# Mutating a minibinder against a tail assembly chaperone

Target, a tail assembly chaperone: MTTKTNIVYIGSKPFKKDTVCGTRLVFKQLEPVPVDNDLLQRFLSYPKVWVLESELKDVIERLEAEQEAEQQKRLAAEEAKQKAIKDADLTVEISGETIDLGKYSSSQLDTFVVAHDLVIEGAKKPLPAYKLRVRDAVRALTATENGGE

Starting binder: SEEELENAERAVYIALLKLILAALILIASGGGSEKARKAYESAKRKFVNALMKYEKKRDELEKKKKKKKKNQ

The two are predicted to dock like this:
């Protein structure tokens, strides 16, 4: 029956003194340190500082997988953000003019819709969503006229 | 952005842990395993690269903050 178990300090500093259990132990990076089994759970309650030596590889693999998952979430969010920015571009080309629908009030937008005989499905509120639908209608109209450009 | 900096910082931390693990494996082999030595050297290069990427992101963010203050 063993009375000690090896744990490893995984922090970024060259060493860590025991500030948790009040022993005189010093934990160097890269060096497993045996600790009394009675104290083990106190050290391990700080999993960003100490891990079991036997679990170190598994902990690193889990941290790497979490980093990859977070990176994929960030890439997906950036793609969604760029798509939202592209969709939120409210400038349109119509009748040889460039018009920024983002600068229109709701009444100006209604007048524009009537003036160009646009058919817009859906509620006129909230206004930013309505502007996007008007933009899409204009772009669909001009794409049909220009052969789908 | 500050999110990109946090992600780069986390990458440095993970690269450090992989370097520590590779060093432990190399020590356990007595230093004689060519596979363990190559893994250690690769982990060291990856850690340095992660640190350089973090520092680049940090410096870029500081430039943006100074530019915004100047334009105010």

Nothing here was measured: all structures and binding outcomes are computational predictions.

## Variant 1: K18->R and L21->Y

Both mutations lay in the binder's first helix. K18 had packed against the target's E64 and formed a salt bridge with it, while L21 had rested on target K57 and I60.

The variant was a better predicted binder and became the incumbent, the design on which further mutations were made. R18 kept the salt bridge and packed against target I60, and Y21 added target L56 to the leucine's contacts, although binder L17 lost touch with I60. The larger side chains probably covered this partly hydrophobic stretch of target helix more fully, but neither could be credited alone.

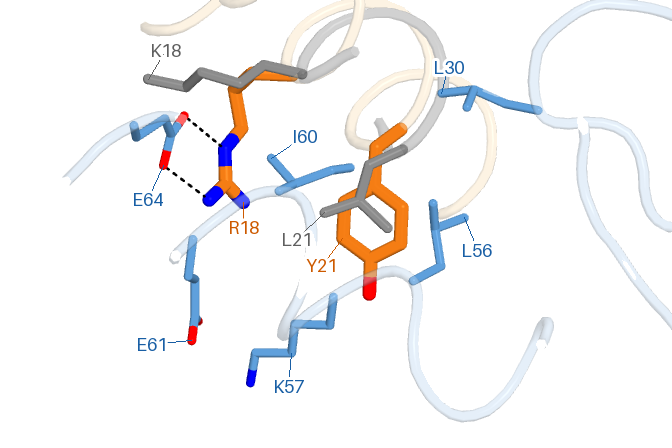
K18->R and L21->Y near target L30, L56, K57, I60, E61 and E64, with old side chains gray, new ones orange and target residues blue. The close-ups each come from a single predicted structure, whose polar contacts are dashed; the text goes by what most predictions agree on, which may be fewer bonds.

## Variant 2: E3->K and Y13->S

Binder E3 had only grazed target R74. Binder Y13 had lain across the target loop of I10, G11 and S12, hydrogen bonding to the backbone of I10.

This pair made a far poorer predicted binder than the incumbent and was dropped. No reliable bound arrangement emerged. Serine was probably too short to replace the tyrosine, and lysine may have been repelled by R74, though the two effects were not separated.

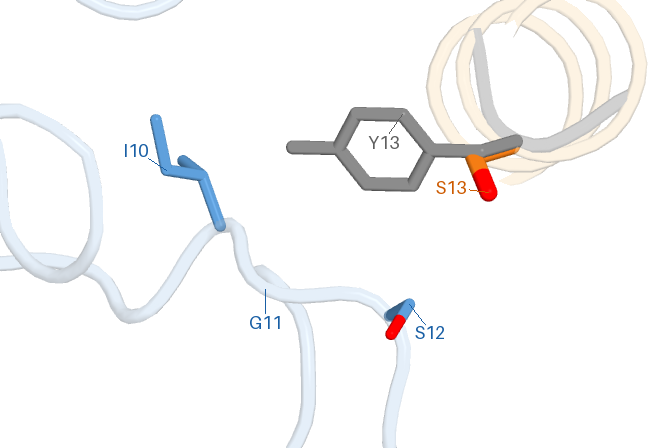
Y13->S, with the variant overlaid on the incumbent's pose, beside target I10, G11 and S12.

## Variant 3: I14->F and R18->N

In the incumbent, I14 sat against target L63, E64 and Q67. One helical turn along, R18 touched target I60 and paired with E64.

The result was a much poorer predicted binder, so the incumbent stood. The variant could not be placed on the target with confidence. A rigid phenyl ring may have crowded the target helix, and the short, neutral asparagine could not have supplied a salt bridge.

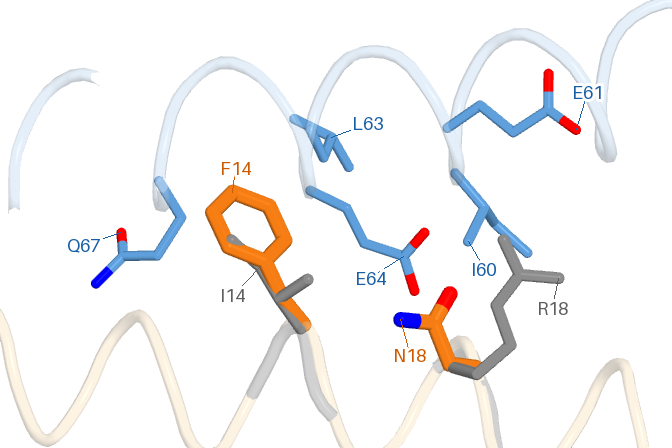
I14->F and R18->N, superimposed on the incumbent's pose, with target I60, E61, L63, E64 and Q67.

## Variant 4: Y13->N and I14->S

These binder neighbors had faced different parts of the target: Y13 the loop from I10 to S12, and I14 the helix at L63, E64 and Q67.

The variant was rejected as a far poorer predicted binder. Its position on the target was uncertain. Two small polar side chains likely offered too little surface to bury against the loop and helix.

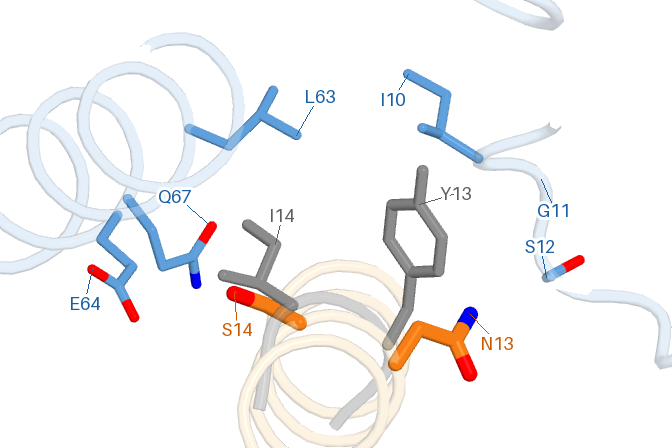
Y13->N and I14->S, laid onto the incumbent's pose, with target I10, G11, S12, L63, E64 and Q67.

## Variant 5: Y13->M

This mutation changed only the binder tyrosine that covered target I10, G11 and S12 and bonded to the I10 backbone.

Methionine gave a poorer predicted binder, and Y13 stayed. M13 packed against S12 alone, and a new hydrogen bond from binder R10 to target Q67 did not make up the difference. The loop seemed to favor a flat ring, which can lie close over a glycine, and a hydroxyl able to bond to exposed backbone.

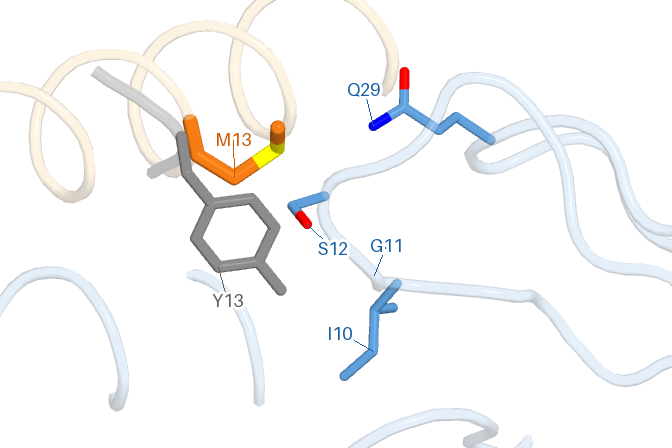
Y13->M beside target I10, G11, S12 and Q29.

## Variant 6: E4->D

Near the start of the binder's first helix, E4 had made only marginal contact with target R74.

Shortening it produced a better predicted binder, and D4 joined R18 and Y21 in the incumbent. The aspartate formed a salt bridge with R74. Since the charge was unchanged, the gain probably came from geometry, with the shorter, less flexible side chain holding its carboxylate where the arginine could meet it.

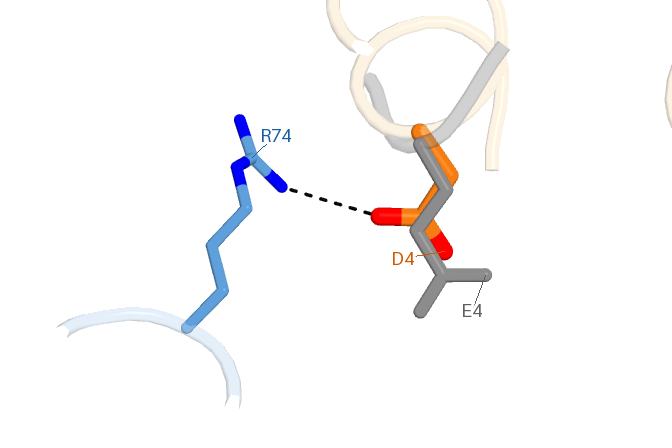
E4->D next to target R74.

## Variant 7: L17->I

Binder L17, midway along the contacting helix, had leaned on L30 in a target loop.

Its isomer made a far poorer predicted binder and was not kept. No trustworthy model of the complex resulted, so there were no new contacts to read. Isoleucine branches right beside the backbone, and this position may have depended on leucine's particular shape as well as its hydrophobicity.

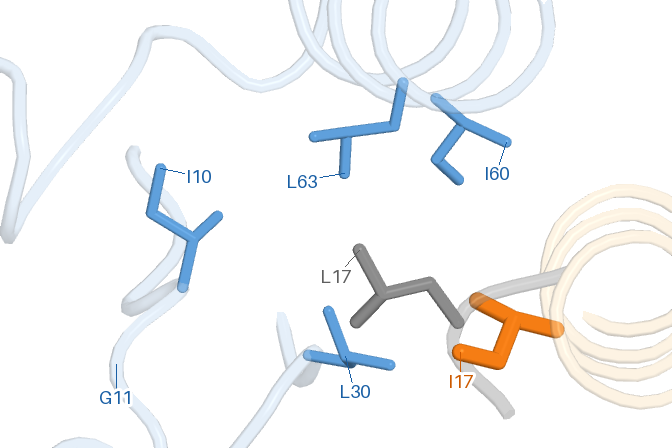
L17->I among target I10, G11, L30, I60 and L63.

## Variant 8: I20->Y

The binder's I20 had packed against the target loop residues Q29 and L30.

With tyrosine, the design was a poorer predicted binder, and I20 was retained. Y20 held on to L30 but lost Q29. Elsewhere, binder E3 gained a salt bridge to target R74, and binder Y13 a hydrogen bond to the backbone of target G11. The ring perhaps fitted the loop badly enough to outweigh those additions.

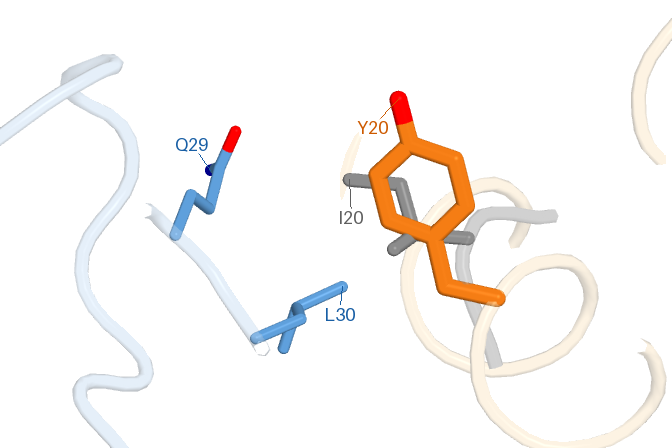
I20->Y against target Q29 and L30.

## Variant 9: N7->F and A11->G

Binder N7 had hydrogen bonded to target Q67 through both backbone and side chain, and had touched target R74. Binder A11 had also rested on Q67.

The variant was about as good a predicted binder as the incumbent, which remained in place. F7 kept the backbone bond and spread over target Q67, E70, Q71 and R74, while G11 hardly reached Q67. Broader packing may have offset the loss of the side-chain bond and the alanine methyl.

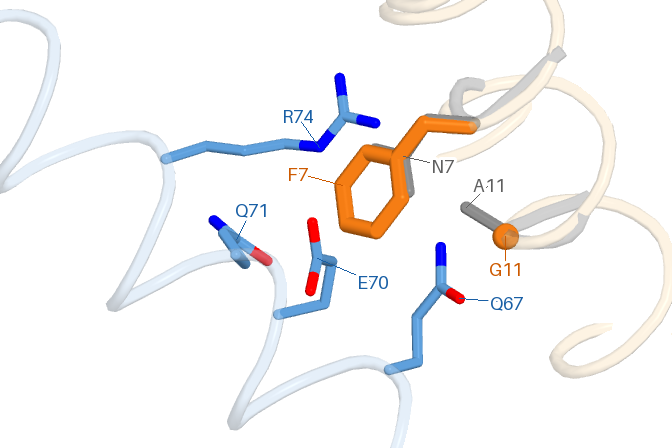
N7->F and A11->G along target Q67, E70, Q71 and R74.

## Variant 10: I14->L

Here binder I14, which had nestled against target L63, E64 and Q67, was changed on its own.

A much poorer predicted binder resulted, and it was discarded. It had no dependable placement on the target. Leucine matches isoleucine in size, so the position of the branch probably mattered. A need for that exact shape would also fit the earlier variants carrying phenylalanine or serine here.

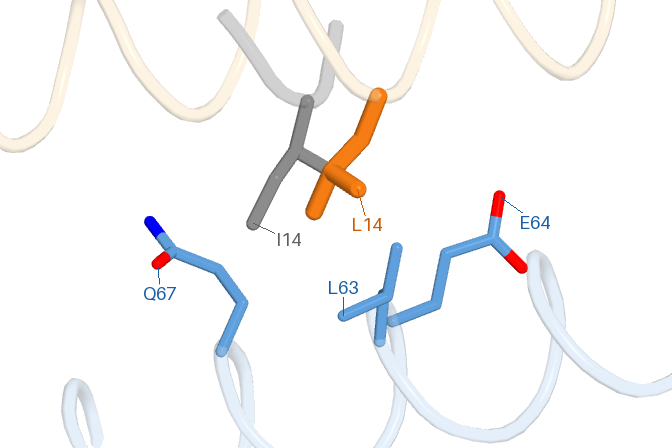
I14->L facing target L63, E64 and Q67.

## Variant 11: E3->R

At the edge of the interface, binder E3 had just brushed target R74.

The arginine variant was a poorer predicted binder and was set aside. R3 made equally faint contact, so the contacts did not explain the decline. Repulsion from R74, which can act without direct contact, was a plausible cause and might also have applied to the earlier lysine.

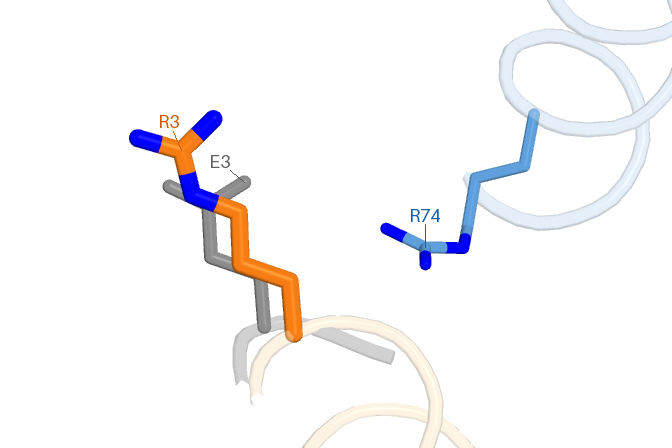
E3->R near target R74.

## Variant 12: A11->G and R18->K

Binder A11 had set its methyl against target Q67, and binder R18 had formed a salt bridge with target E64.

Together the mutations yielded a far poorer predicted binder, and neither was adopted. The modelled complex was too uncertain to interpret. Glycine can loosen a helix, and lysine keeps the charge but lacks arginine's broad hydrogen-bonding group. Either or both could have contributed.

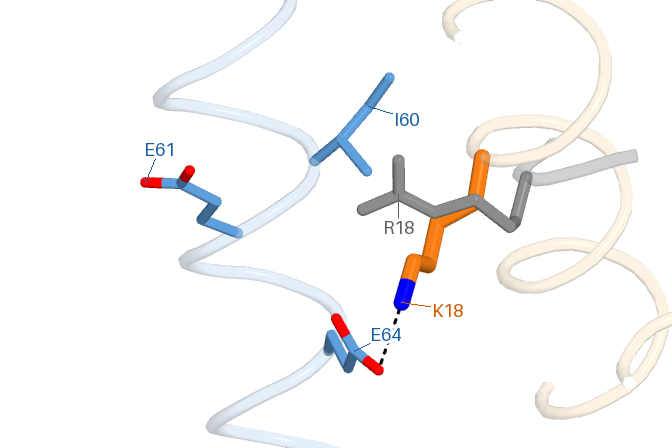
R18->K with target I60, E61 and E64.

## Variant 13: A11->L and L16->I

The incumbent's A11 sat against target Q67, whereas its L16 scarcely met target Q29.

This variant was a much poorer predicted binder and went no further. It did not settle into a credible bound position. Leucine may have been too bulky for the space beside Q67, or isoleucine may have disturbed the binder helix.

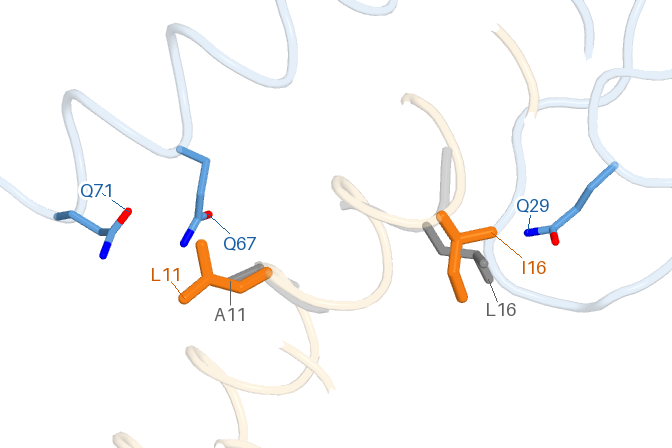
A11->L and L16->I with target Q29, Q67 and Q71.

## Variant 14: L16->Q

Binder L16, with its glancing contact to target Q29, was next mutated alone.

Glutamine made a better predicted binder, and the new incumbent carried D4, Q16, R18 and Y21. Q16 only skimmed target S12 and Q29, too lightly to account for the gain. A polar, helix-friendly side chain may have suited this rim of the interface better than a hydrophobic one with little to pack against.

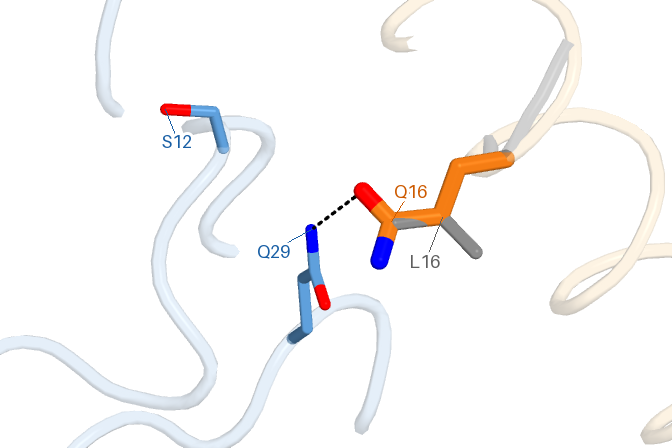
L16->Q near target S12 and Q29.

## Variant 15: E3->S

Binder E3 still lay at the very limit of contact with target R74.

Serine left the design neither a better nor a poorer predicted binder to any clear degree, so E3 was kept. S3 did hydrogen bond to R74. Such a bond at the interface edge competes with water, and it may merely have replaced the glutamate's longer-range attraction.

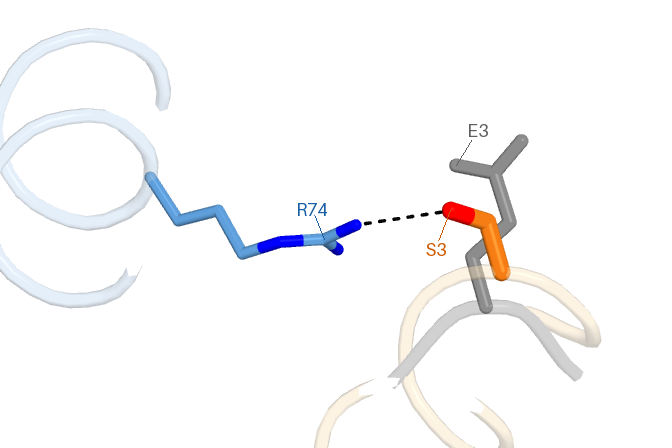
E3->S beside target R74.

## Variant 16: N7->F

In this incumbent, N7 made a backbone hydrogen bond to target Q67 and lay against target R74.

The variant proved a comparable predicted binder and was not carried forward. F7 again preserved the backbone bond and covered target Q67, E70, Q71 and R74. These residues are all polar or charged, so laying a ring over them probably brought little hydrophobic benefit.

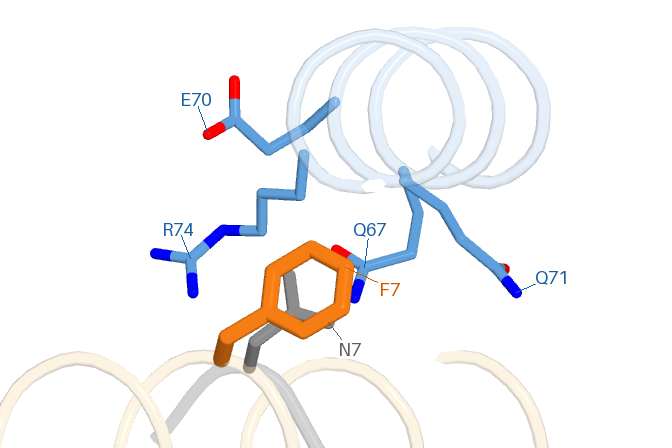
N7->F alongside target Q67, E70, Q71 and R74.

## Variant 17: A11->G

This mutation removed only the methyl with which binder A11 touched target Q67.

Predicted binding was essentially unchanged, and the incumbent kept its alanine. G11 was left almost out of contact with Q67, suggesting that the methyl contributed little. That pointed to R18->K, or its pairing with glycine, as the problem in variant 12, although the incumbent had since acquired Q16.

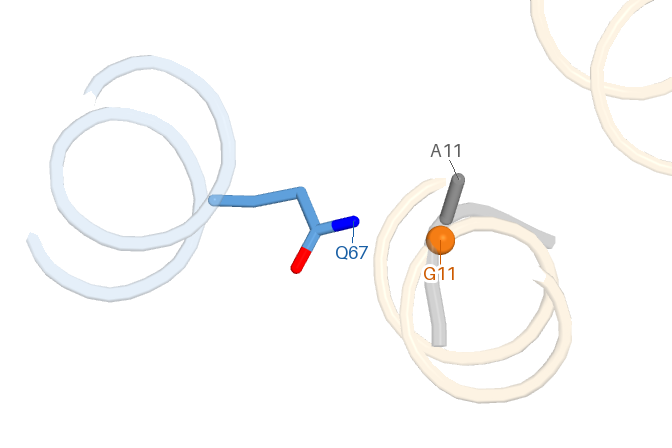
A11->G opposite target Q67.

## Variant 18: L17->M and R18->K

Binder L17 had contacted target L30, while binder R18 had lain on target I60 and paired with E64.

The combination was a far poorer predicted binder, and the incumbent held. Yet M17 reached target I10, L30, I60 and L63, and K18 packed against I60 and E64 with the salt bridge intact. Binder L24 lost its contact with target L30, which hinted at a shifted helix but hardly explained so large a drop. Neither mutation could be blamed alone.

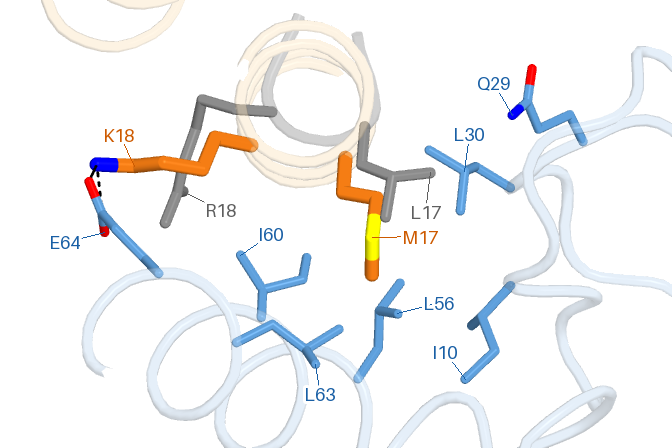
L17->M and R18->K among target I10, Q29, L30, L56, I60, L63 and E64.

## The resulting design

The best design was variant 14, a far better predicted binder than the starting sequence, with a confidently modelled interface. It carried E4->D, L16->Q, K18->R and L21->Y.

Final sequence: SEEDLENAERAVYIAQLRLIYAALILIASGGGSEKARKAYESAKRKFVNALMKYEKKRDELEKKKKKKKKNQ

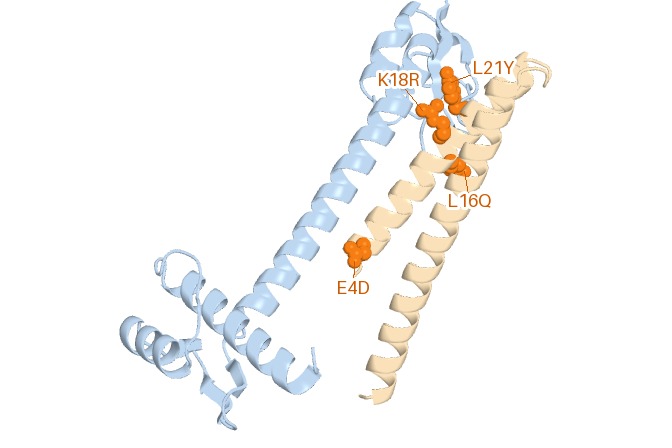
The whole final complex, with the target pale blue, the binder pale orange and side chains that differ from the start as orange spheres.

## What this target wants from a binder

The predictions favored a binder helix that met both the target helix from L56 to R74 and the target loops around I10 and L30. At its center, they favored tyrosine at binder position 13 to cover the I10 loop and bond to its backbone, isoleucine at 14 against target L63, E64 and Q67, and leucine at 17 against target L30. Binder I20 and L24 continued the aliphatic packing on L30.

Toward the ends, the predictions preferred aspartate at binder position 4 for target R74, and the combination of arginine at 18 for target E64 with tyrosine at 21 over target L56, K57 and I60. Polar glutamine suited binder position 16. Serine at 3, phenylalanine at 7 and glycine at 11 were tolerated without benefit.

The predictions argued against swapping leucine and isoleucine at 14 or 17, replacing the tyrosine at 13, putting tyrosine at 20 and placing positive charge at 3. Every variant that gave up R18 was also a far poorer predicted binder, though each carried a second mutation. Extra contacts alone were an unreliable guide: side-chain shape at the center and well-placed charge at the ends appeared to matter more.